A phenylalanine on one of the target's helices lies among leucines, isoleucines and other aromatic rings, in an oily patch with lysines along its edge. The target is a HAD superfamily-like hydrolase from Thermosipho, and the design is a 67-residue minibinder that lays two helices, joined by a loop, across this patch.

Target sequence: MEIVKKVSDIDFKKLIDKGYNFFIFDFDNTINLWKKEEIPEEIAKIFKFLFQNNSKILIVSNGKPRILNFSVETLWLAKKPLPFKFLRYIHKKYGNMKFNFVIIGDQLFTDMLFGVFINAYRIKIEPIDTSHEFFITKILRKFEKILLKFLKHMI

Starting binder sequence: MKHYTREEFERMSMDGIEGIIRLFILVAAHGDDSPEGQRLLRIIETEIDILDFMLDVFAQQIAEENQ

Computed backbone of the complex, before any changes:
Amino acid sequence: MEIVKKVSDIDFKKLIDKGYNFFIFDFDNTINLWKKEEIPEEIAKIFKFLFQNNSKILIVSNGKPRILNFSVETLWLAKKPLPFKFLRYIHKKYGNMKFNFVIIGDQLFTDMLFGVFINAYRIKIEPIDTSHEFFITKILRKFEKILLKFLKHMI
Amino acid sequence: MKHYTREEFERMSMDGIEGIIRLFILVAAHGDDSPEGQRLLRIIETEIDILDFMLDVFAQQIAEENQ
């Protein structure tokens, strides 16, 4: 799990070079900081960069459906951390295609645990309270480790 | 040590994973920063360690069978 202060601190080119090709963004407190239902210009530039590099983008939010000022795919009422609505959406839209997911969000339970369930590279937007996040981060890393270990034995 | 089939290990591992997921849902309901949320997180850590040990036992069994 990588921790950054804001979305613009993420080196997306490095992630693309490592083979990541599907970028999942939480909406509230990740890309919608100050203005409701608008995507900030700096985020729009990041989305354009990702599109230009043939990456997929999906906004995944537990919130009610909203109309955005930018053409991007959205999944509302996603019920994070549970992966099921996301997995059904991916299957319906892309079939059995495999992707290397990145999840970017500010909440450890809804965003990072969701990322564990879908085997995504996880980028957390840092809040100020790091003591609770250290303990839960340790547990989430342990859980990811056993999921990967289990999957190796299944094959 | 008991010798488990691959199917038995897979079922036991899946049951362990499902149990841990249910505990995480309870942490979300209480809040991870609450006293109950923190208590549940310590339980989850223990359940993860047990599952990790069980997966090591299975890996050792496979390695011995392949000699």
């Amino acid at each position: 799990m990588e921790i950054v202060k804001k979305v613009s601190d993420i080196d997306f080119k490095k992630l693309i070079d490592k083979g990541y090709n599907f970028f999942i963004f939480d909406f509230d407190n990740t890309i919608n900081l100050w203005k409701k239902e608008e995507i900030p210009e700096e985020i729009a530039k990041i989305f354009k960069f990702l599109f230009q590099n043939n990456s997929k983008i999906l906004i995944v939010s537990n919130g009610k459906p909203r109309i955005l000022n930018f053409s991007v795919e959205t999944l509302w009422l996603a019920k994070k951390p549970l992966p099921f609505k996301f997995l059904r959406y991916i299957h319906k839209k892309y079939g059995n295609m495999k992707f290397n997911f990145v999840i970017i969000g500010d909440q450890l339970f809804t965003d990072m645990l969701f990322g564990v369930f879908i085997n995504a590279y996880r980028i957390k937007i840092e809040p100020i309270d790091t003591s609770h996040e250290f303990f839960i981060t340790k547990i989430l890393r342990k859980f990811e480790k056993i999921l990967l270990k289990f999957l190796k034995h299944m094959i | 040590m008991k010798h488990y089939t691959r199917e038995e290990f897979e079922r036991m591992s899946m049951d362990g994973i499902e149990g841990i997921i249910r505990l995480f849902i309870l942490v979300a309901a209480h809040g991870d920063d609450s006293p109950e949320g923190q208590r549940l997180l310590r339980i989850i850590e223990t359940e993860i360690d047990i599952l990790d040990f069980m997966l090591d036992v299975f890996a050792q069994q496979i390695a011995e069978e392949n000699q």

Every structure and change in binding here is a computer prediction, not a laboratory measurement. Each trial mutates the baseline, meaning the best design so far. Residues numbered up to 67 are the binder's, and all higher numbers are the target's.

## Trial 1: F24→V/V27→W/L41→Y

If F24→V/V27→W/L41→Y is made, binding is predicted to be poorer. In the starting design, F24 on the first helix nestles among the target's F109, L113, I139, L140 and F143. V27 touches F109, and L41 on the second helix meets F135, I136 and I139. The variant has no reliable pose, but shrinking one side chain while enlarging two probably spoils the fit. The start remains the baseline.

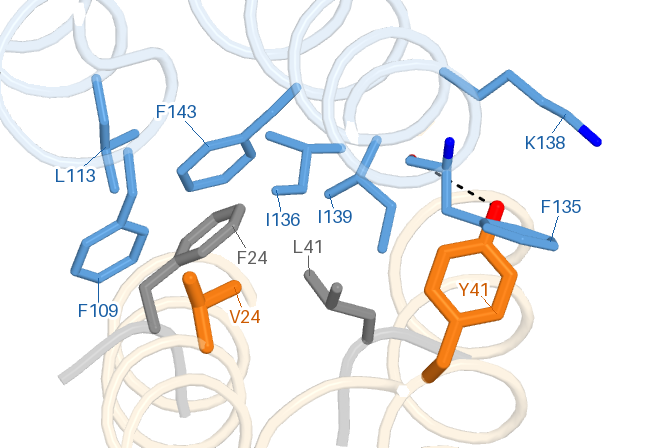
F24→V and L41→Y near F109, I139 and F143, with old side chains gray, new ones orange and target residues blue. Throughout, dashed lines are the polar contacts of just the one model drawn; the description keeps to bonds found in a majority of the models.

## Trial 2: V27→L/E45→G

The V27→L/E45→G variant seems, in the prediction, to bind less strongly than the baseline. V27 rests on F109, while E45 on the second helix touches I139 and forms salt bridges with K138 and K142. Glycine has no side chain and tends to loosen helices. That may be the cost, although the variant cannot be placed confidently and the leucine could contribute.

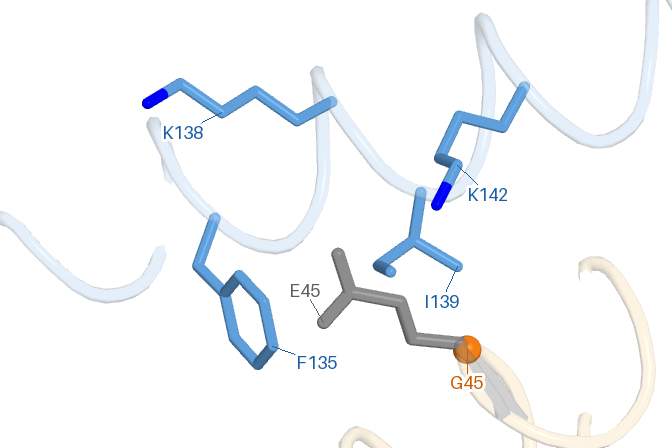
E45→G beside the target's F135, K138, I139 and K142.

## Trial 3: D32→N/E45→S

Relative to the baseline, D32→N/E45→S is expected to make a poorer binder. D32 lies in the loop, against F109 and I136. Both mutations remove a negative charge, and serine is probably too short to reach the partners of E45. Without a dependable pose, neither can be singled out.

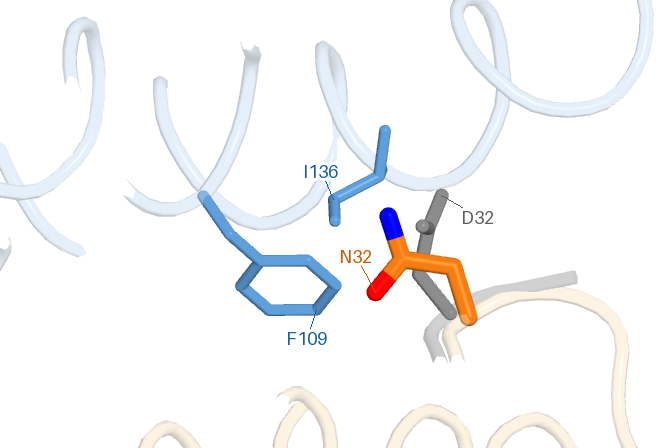
D32→N overlaid on the baseline pose, near the target's F109 and I136.

## Trial 4: I21→P/F24→R/A28→S

With I21→P/F24→R/A28→S, predicted binding is poorer. All three sit on the first helix, where I21 touches F117, F24 fills its nonpolar hollow and A28 grazes F109. The variant's placement is uncertain, but two general hazards apply: proline interrupts a helix's backbone hydrogen bonds, and arginine is costly to bury among oily residues.

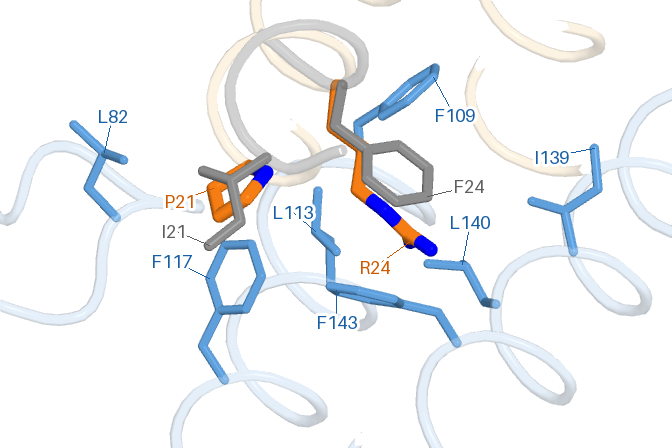
F24→R and I21→P overlaid on the baseline pose, near the target's F109, F117 and F143.

## Trial 5: F9→R/E10→R/I48→L

The F9→R/E10→R/I48→L variant is predicted to bind more strongly than the baseline. Early in the first helix, R9 brushes M154 where F9 had no steady partner, and R10 replaces the packing of E10 on M154 with a hydrogen bond to that residue's backbone. On the second helix, L48 keeps K142 and F143 but gives up I146, which the binder's I17 picks up.

Elsewhere, F58 gains M154 and E45 shifts from I139 to F135, while F24 loses L140 and D33 loses H132. The benefit may come from this general resettling, and all three mutations enter the baseline together.

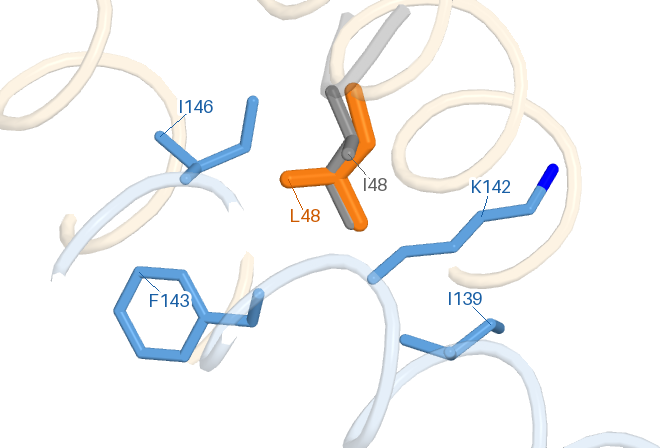
I48→L among the target's I139, K142, F143 and I146.

## Trial 6: I21→V/L48→P/A59→E

Against the new baseline, I21→V/L48→P/A59→E gives a far poorer predicted binder. Beforehand, I21 only skims F117 and F143, L48 lies against K142 and F143, and A59 meets H153. No convincing pose emerges afterward. Proline in the middle of the second helix is the likeliest culprit, since it could distort a whole row of contacts.

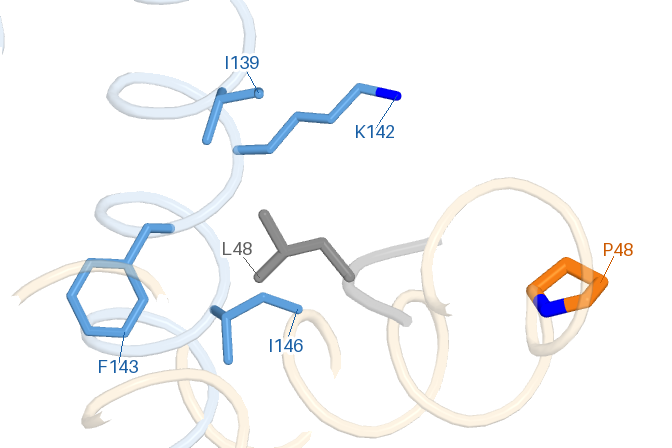
L48→P overlaid on the baseline pose, near the target's K142 and F143.

## Trial 7: M14→L

If M14→L is made, binding is expected to be comparable. Methionine and leucine both rest against the target's F150 from the first helix, which suggests that either medium-sized nonpolar side chain can cover this ring. The baseline keeps M14.

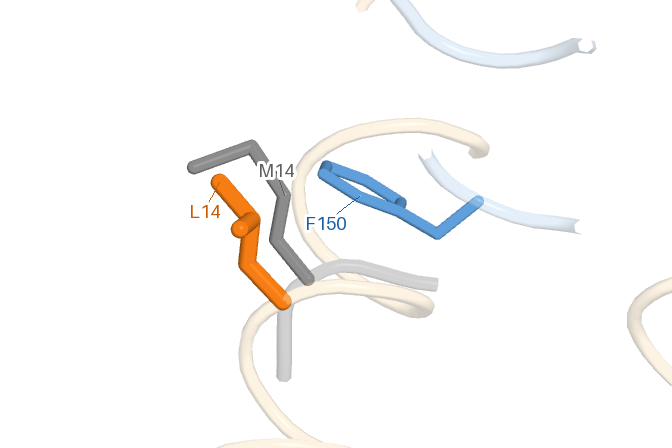
M14→L beside the target's F150.

## Trial 8: D32→N/I44→R

As modelled, the D32→N/I44→R variant binds far less strongly than the baseline. At this stage D32 touches F109 and I136 and hydrogen bonds to H132 through its backbone and side chain, while I44 on the second helix just reaches I139. Asparagine may upset the loop, or arginine may crowd a nonpolar surface. The variant's pose is too uncertain to tell.

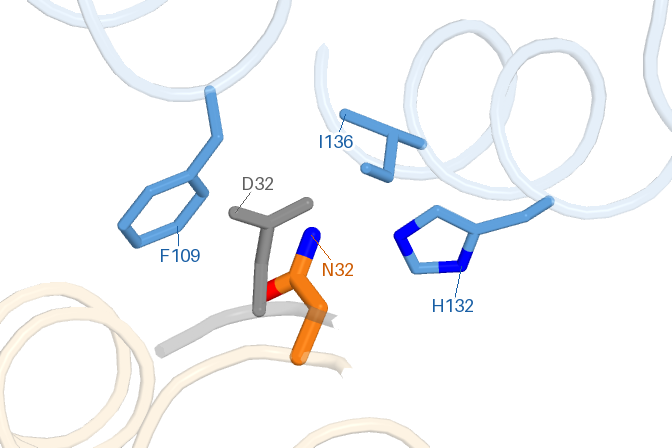
D32→N overlaid on the baseline pose, near the target's F109, H132 and I136.

## Trial 9: L41→H/R42→E/I44→E

Relative to the baseline, L41→H/R42→E/I44→E is predicted to make a much poorer binder. L41 covers F135 and I139, whereas histidine hardly reaches I139, and position 42 loses its hold on F135. E44 and L48 now lean on I139, but the R10 hydrogen bond disappears. Polar side chains plausibly make poor cover for this greasy stretch of target helix.

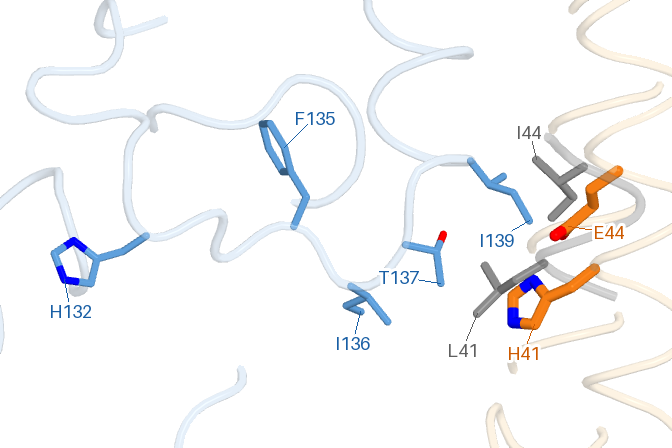
L41→H and I44→E near the target's F135, I136 and I139.

## Trial 10: F24→E

If F24→E is made, computed binding is far poorer. Glutamate still touches F109 and L113 but loses the ring's contacts with I139 and F143, and the binder's R10, I17 and A28 also lose contacts. This single mutation isolates position 24, where the likely penalty is a charge buried in a hollow that it cannot fill.

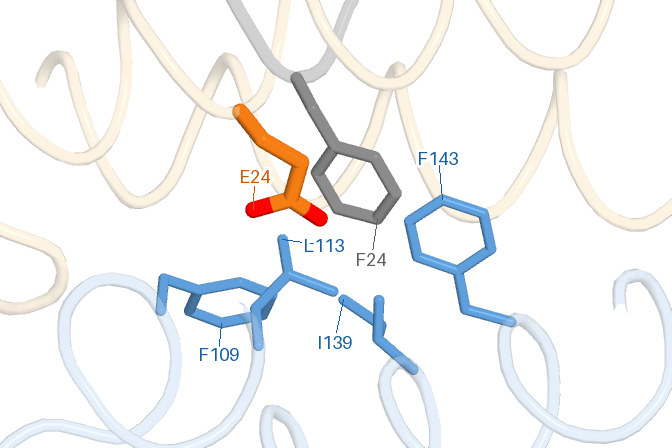
F24→E among the target's F109, L113, I139 and F143.

## Trial 11: D32→P

The D32→P variant appears, by prediction, to bind more strongly than the baseline. Proline keeps the contact with F109 and the backbone hydrogen bond to H132. It gives up I136 and the side-chain bond to H132, but neighboring D33 now bonds to that histidine. Proline restricts the backbone, which in a loop may hold a shape that suits the target. P32 joins the baseline.

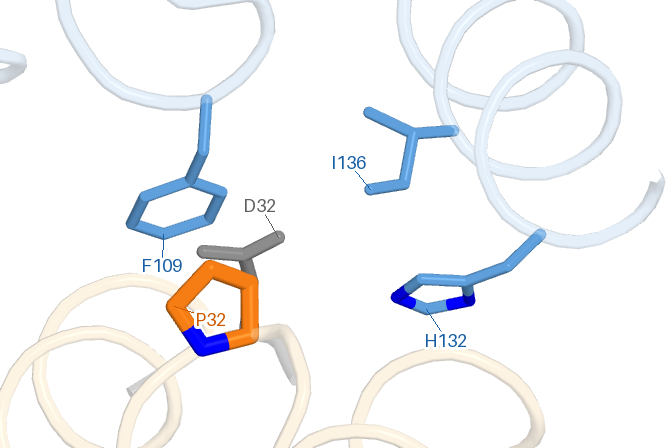
D32→P beside the target's F109, H132 and I136.

## Trial 12: L48→F/L55→P/A59→T

Compared with this baseline, L48→F/L55→P/A59→T makes a far poorer binder in the prediction. The original residues line the second helix, with L48 on K142 and F143, L55 on I146 and K149, and A59 on H153. The variant finds no trustworthy pose. A proline within a helix is again suspect, though the bulkier residues at 48 and 59 may add strain.

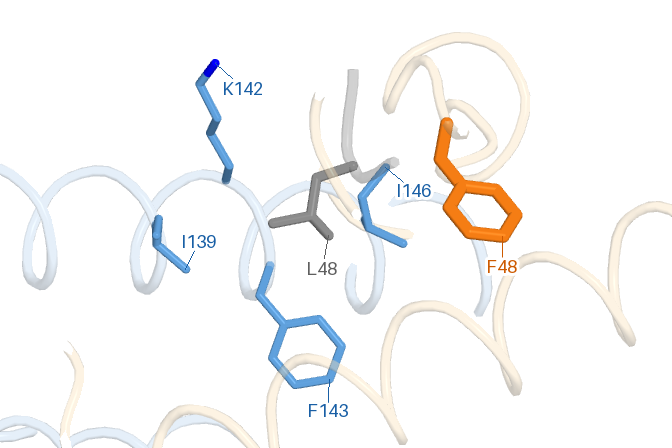
L48→F overlaid on the baseline pose, near the target's K142, F143 and I146.

## Trial 13: D52→Y

With D52→Y, binding is expected to be far poorer. D52, on the second helix, touches I146 and forms salt bridges with K145 and K149. Tyrosine lies against I146 and K149 but has no charge to offer. New contacts at I17, Q38 and L41 do not compensate, which suggests that charge pairing matters more than bulk along this lysine-rich edge.

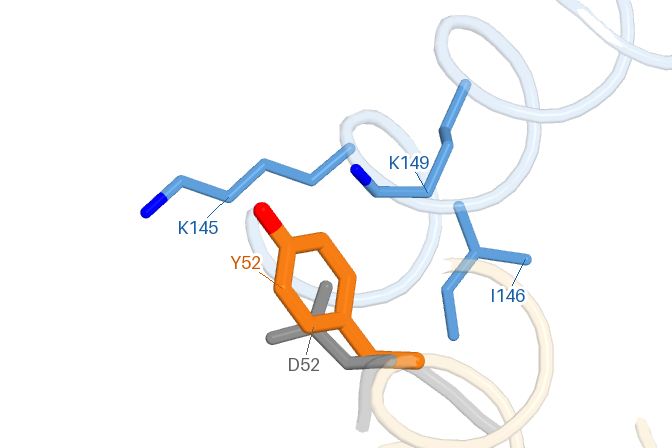
D52→Y beside the target's K145, I146 and K149.

## Trial 14: I21→F/V27→F/P32→Q

The I21→F/V27→F/P32→Q variant is computed to bind much less strongly than the baseline. F21 reaches F143 as well as F117, F27 stays on F109, and Q32 touches F109, H132 and I136. However, the hydrogen bonds from positions 32 and 33 to H132 vanish, and L55 leaves I146. A less settled loop may outweigh the added packing.

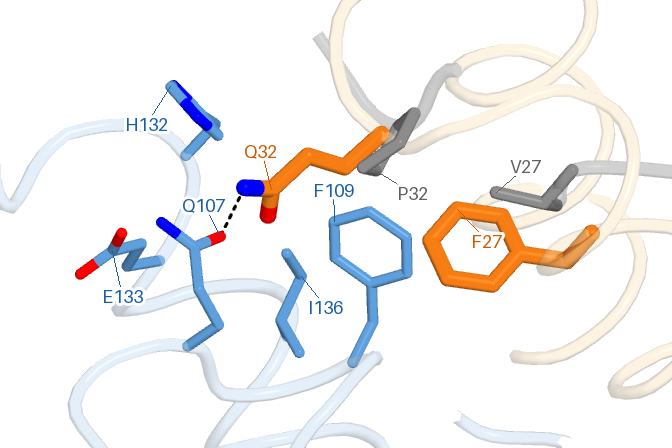
P32→Q and V27→F near the target's F109, H132 and I136.

## Trial 15: M14→W/L41→R

Relative to the baseline, M14→W/L41→R yields a far poorer predicted binder. M14 normally covers F150 and L41 covers I139, and the variant cannot be positioned reliably. Arginine may be ill suited to this nonpolar spot, consistent with the earlier variants carrying tyrosine or histidine there, but tryptophan could also be too large at 14.

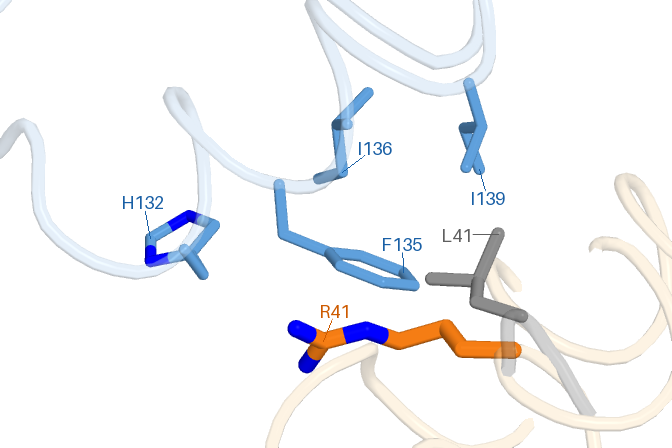
L41→R near the target's F135, I136 and I139.

## Trial 16: I20→Q/L48→P/A59→D

If I20→Q/L48→P/A59→D is made, modelled binding is far poorer. I20 and L48 approach the target's F143 from different helices, and A59 sits against H153. No firm pose results. Replacing nonpolar partners of F143 while putting proline into a helix probably harms both packing and fold.

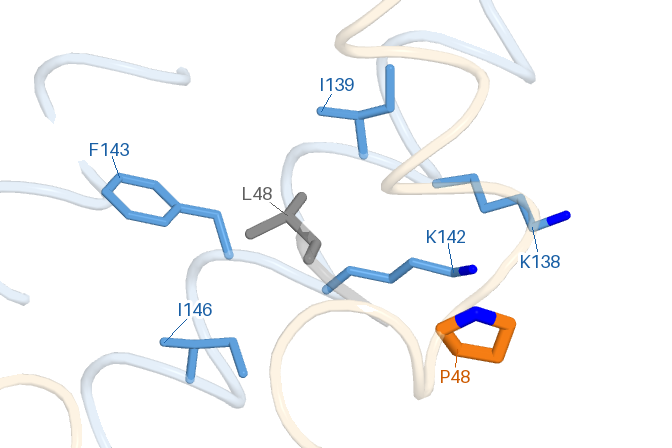
L48→P overlaid on the baseline pose, near the target's I139, K142, F143 and I146.

## Trial 17: A28→M/E45→K

The A28→M/E45→K variant is predicted to bind more strongly than the baseline. Near the end of the first helix, A28 touches only F109, whereas the longer methionine also reaches P81 and L82 in a target loop. K45 gives up the salt bridges to K138 and K142 and lies along F135 and I139, presumably using its long hydrocarbon stem. L48 gains I139 and I146, and D52 gains K142.

The salt bridges at 45 therefore seem dispensable in this setting, although neither mutation can take sole credit. Both are carried forward.

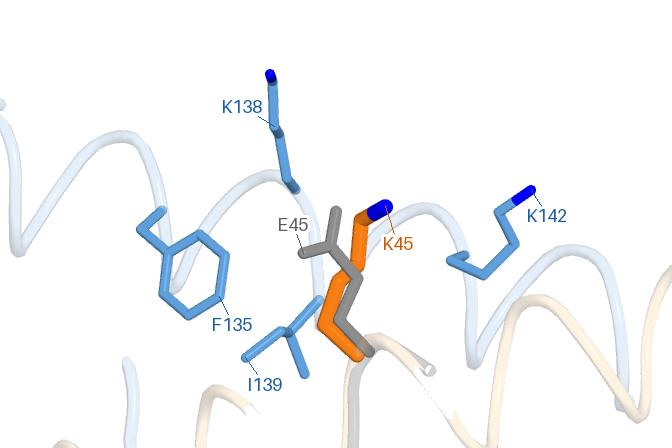
E45→K beside the target's F135, K138, I139 and K142.

## Trial 18: P32→L

Against the updated baseline, P32→L is expected to make a far poorer binder. Leucine keeps F109 and adds I136, but the backbone hydrogen bond to H132 is lost. The earlier variant with glutamine here also lacks that bond, so loop geometry appears to matter more than extra nonpolar surface.

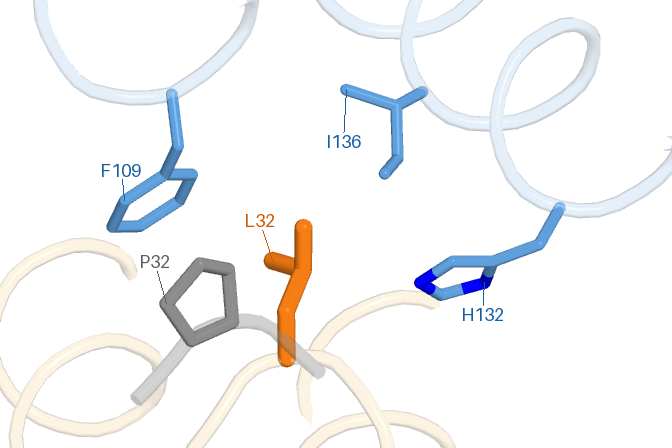
P32→L beside the target's F109, H132 and I136.

## Trial 19: R9→M/R10→I/F24→V

With R9→M/R10→I/F24→V, predicted binding is far poorer. In this baseline, R9 only brushes M154 and R10 only skims F150 and M154, while F24 is surrounded by F109, L113, I139 and F143. The variant has no dependable pose. Losing the ring is the simplest explanation, though the arginines could matter in ways their contacts do not show.

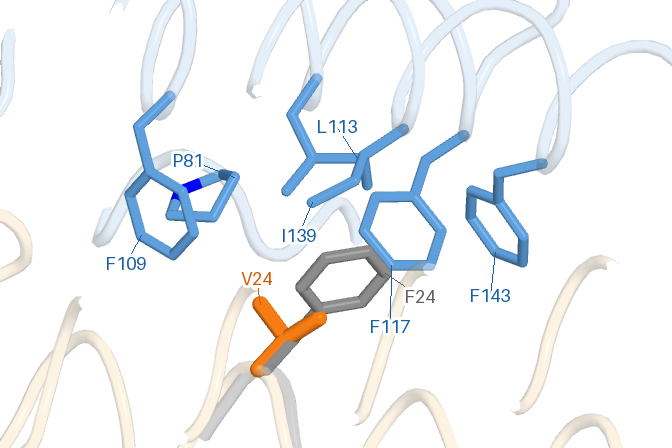
F24→V overlaid on the baseline pose, among the target's F109, L113, I139 and F143.

## The resulting design

The best design overall comes from trial 17 and carries F9→R/E10→R/A28→M/D32→P/E45→K/I48→L. It is predicted to bind far better than the start, with a confidently modelled interface.

Final binder sequence: MKHYTREERRRMSMDGIEGIIRLFILVMAHGPDSPEGQRLLRIIKTELDILDFMLDVFAQQIAEENQ

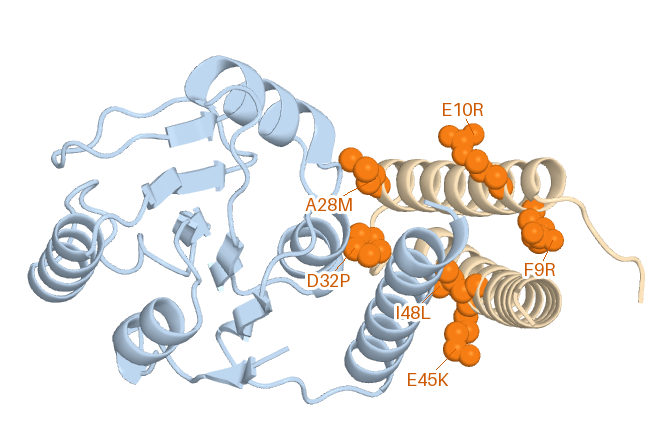
The whole final complex, with the target pale blue, the binder pale orange and side chains that differ from the start as orange spheres.

The predictions favor a continuous nonpolar face on the first helix, centered on an aromatic ring at 24 against the target's F109, L113, I139 and F143. Around it, I17, I20, I21, I25 and V27 extend the packing, and methionine or leucine at 14 covers F150. On the second helix, leucines at 41, 48, 51 and 55 follow the target's I136, I139, F143 and I146. Long side chains at 28 and 45, methionine and lysine, are favored as a pair.

At the edges, the predictions favor specific polar contacts. Proline at 32 suits a loop that hydrogen bonds to H132, and aspartate at 52, flanked by D49 and D56, matches the target's K142, K145 and K149.

The clearest things to avoid, each tested alone, are glutamate at 24, leucine at 32 and trading the charge at 52 for tyrosine. Combined mutations also argue against proline within either helix, a small side chain at 24 or 45, and a polar one at 41. Added packing is not favored when it costs the loop's hydrogen bonds or the salt bridges of D52.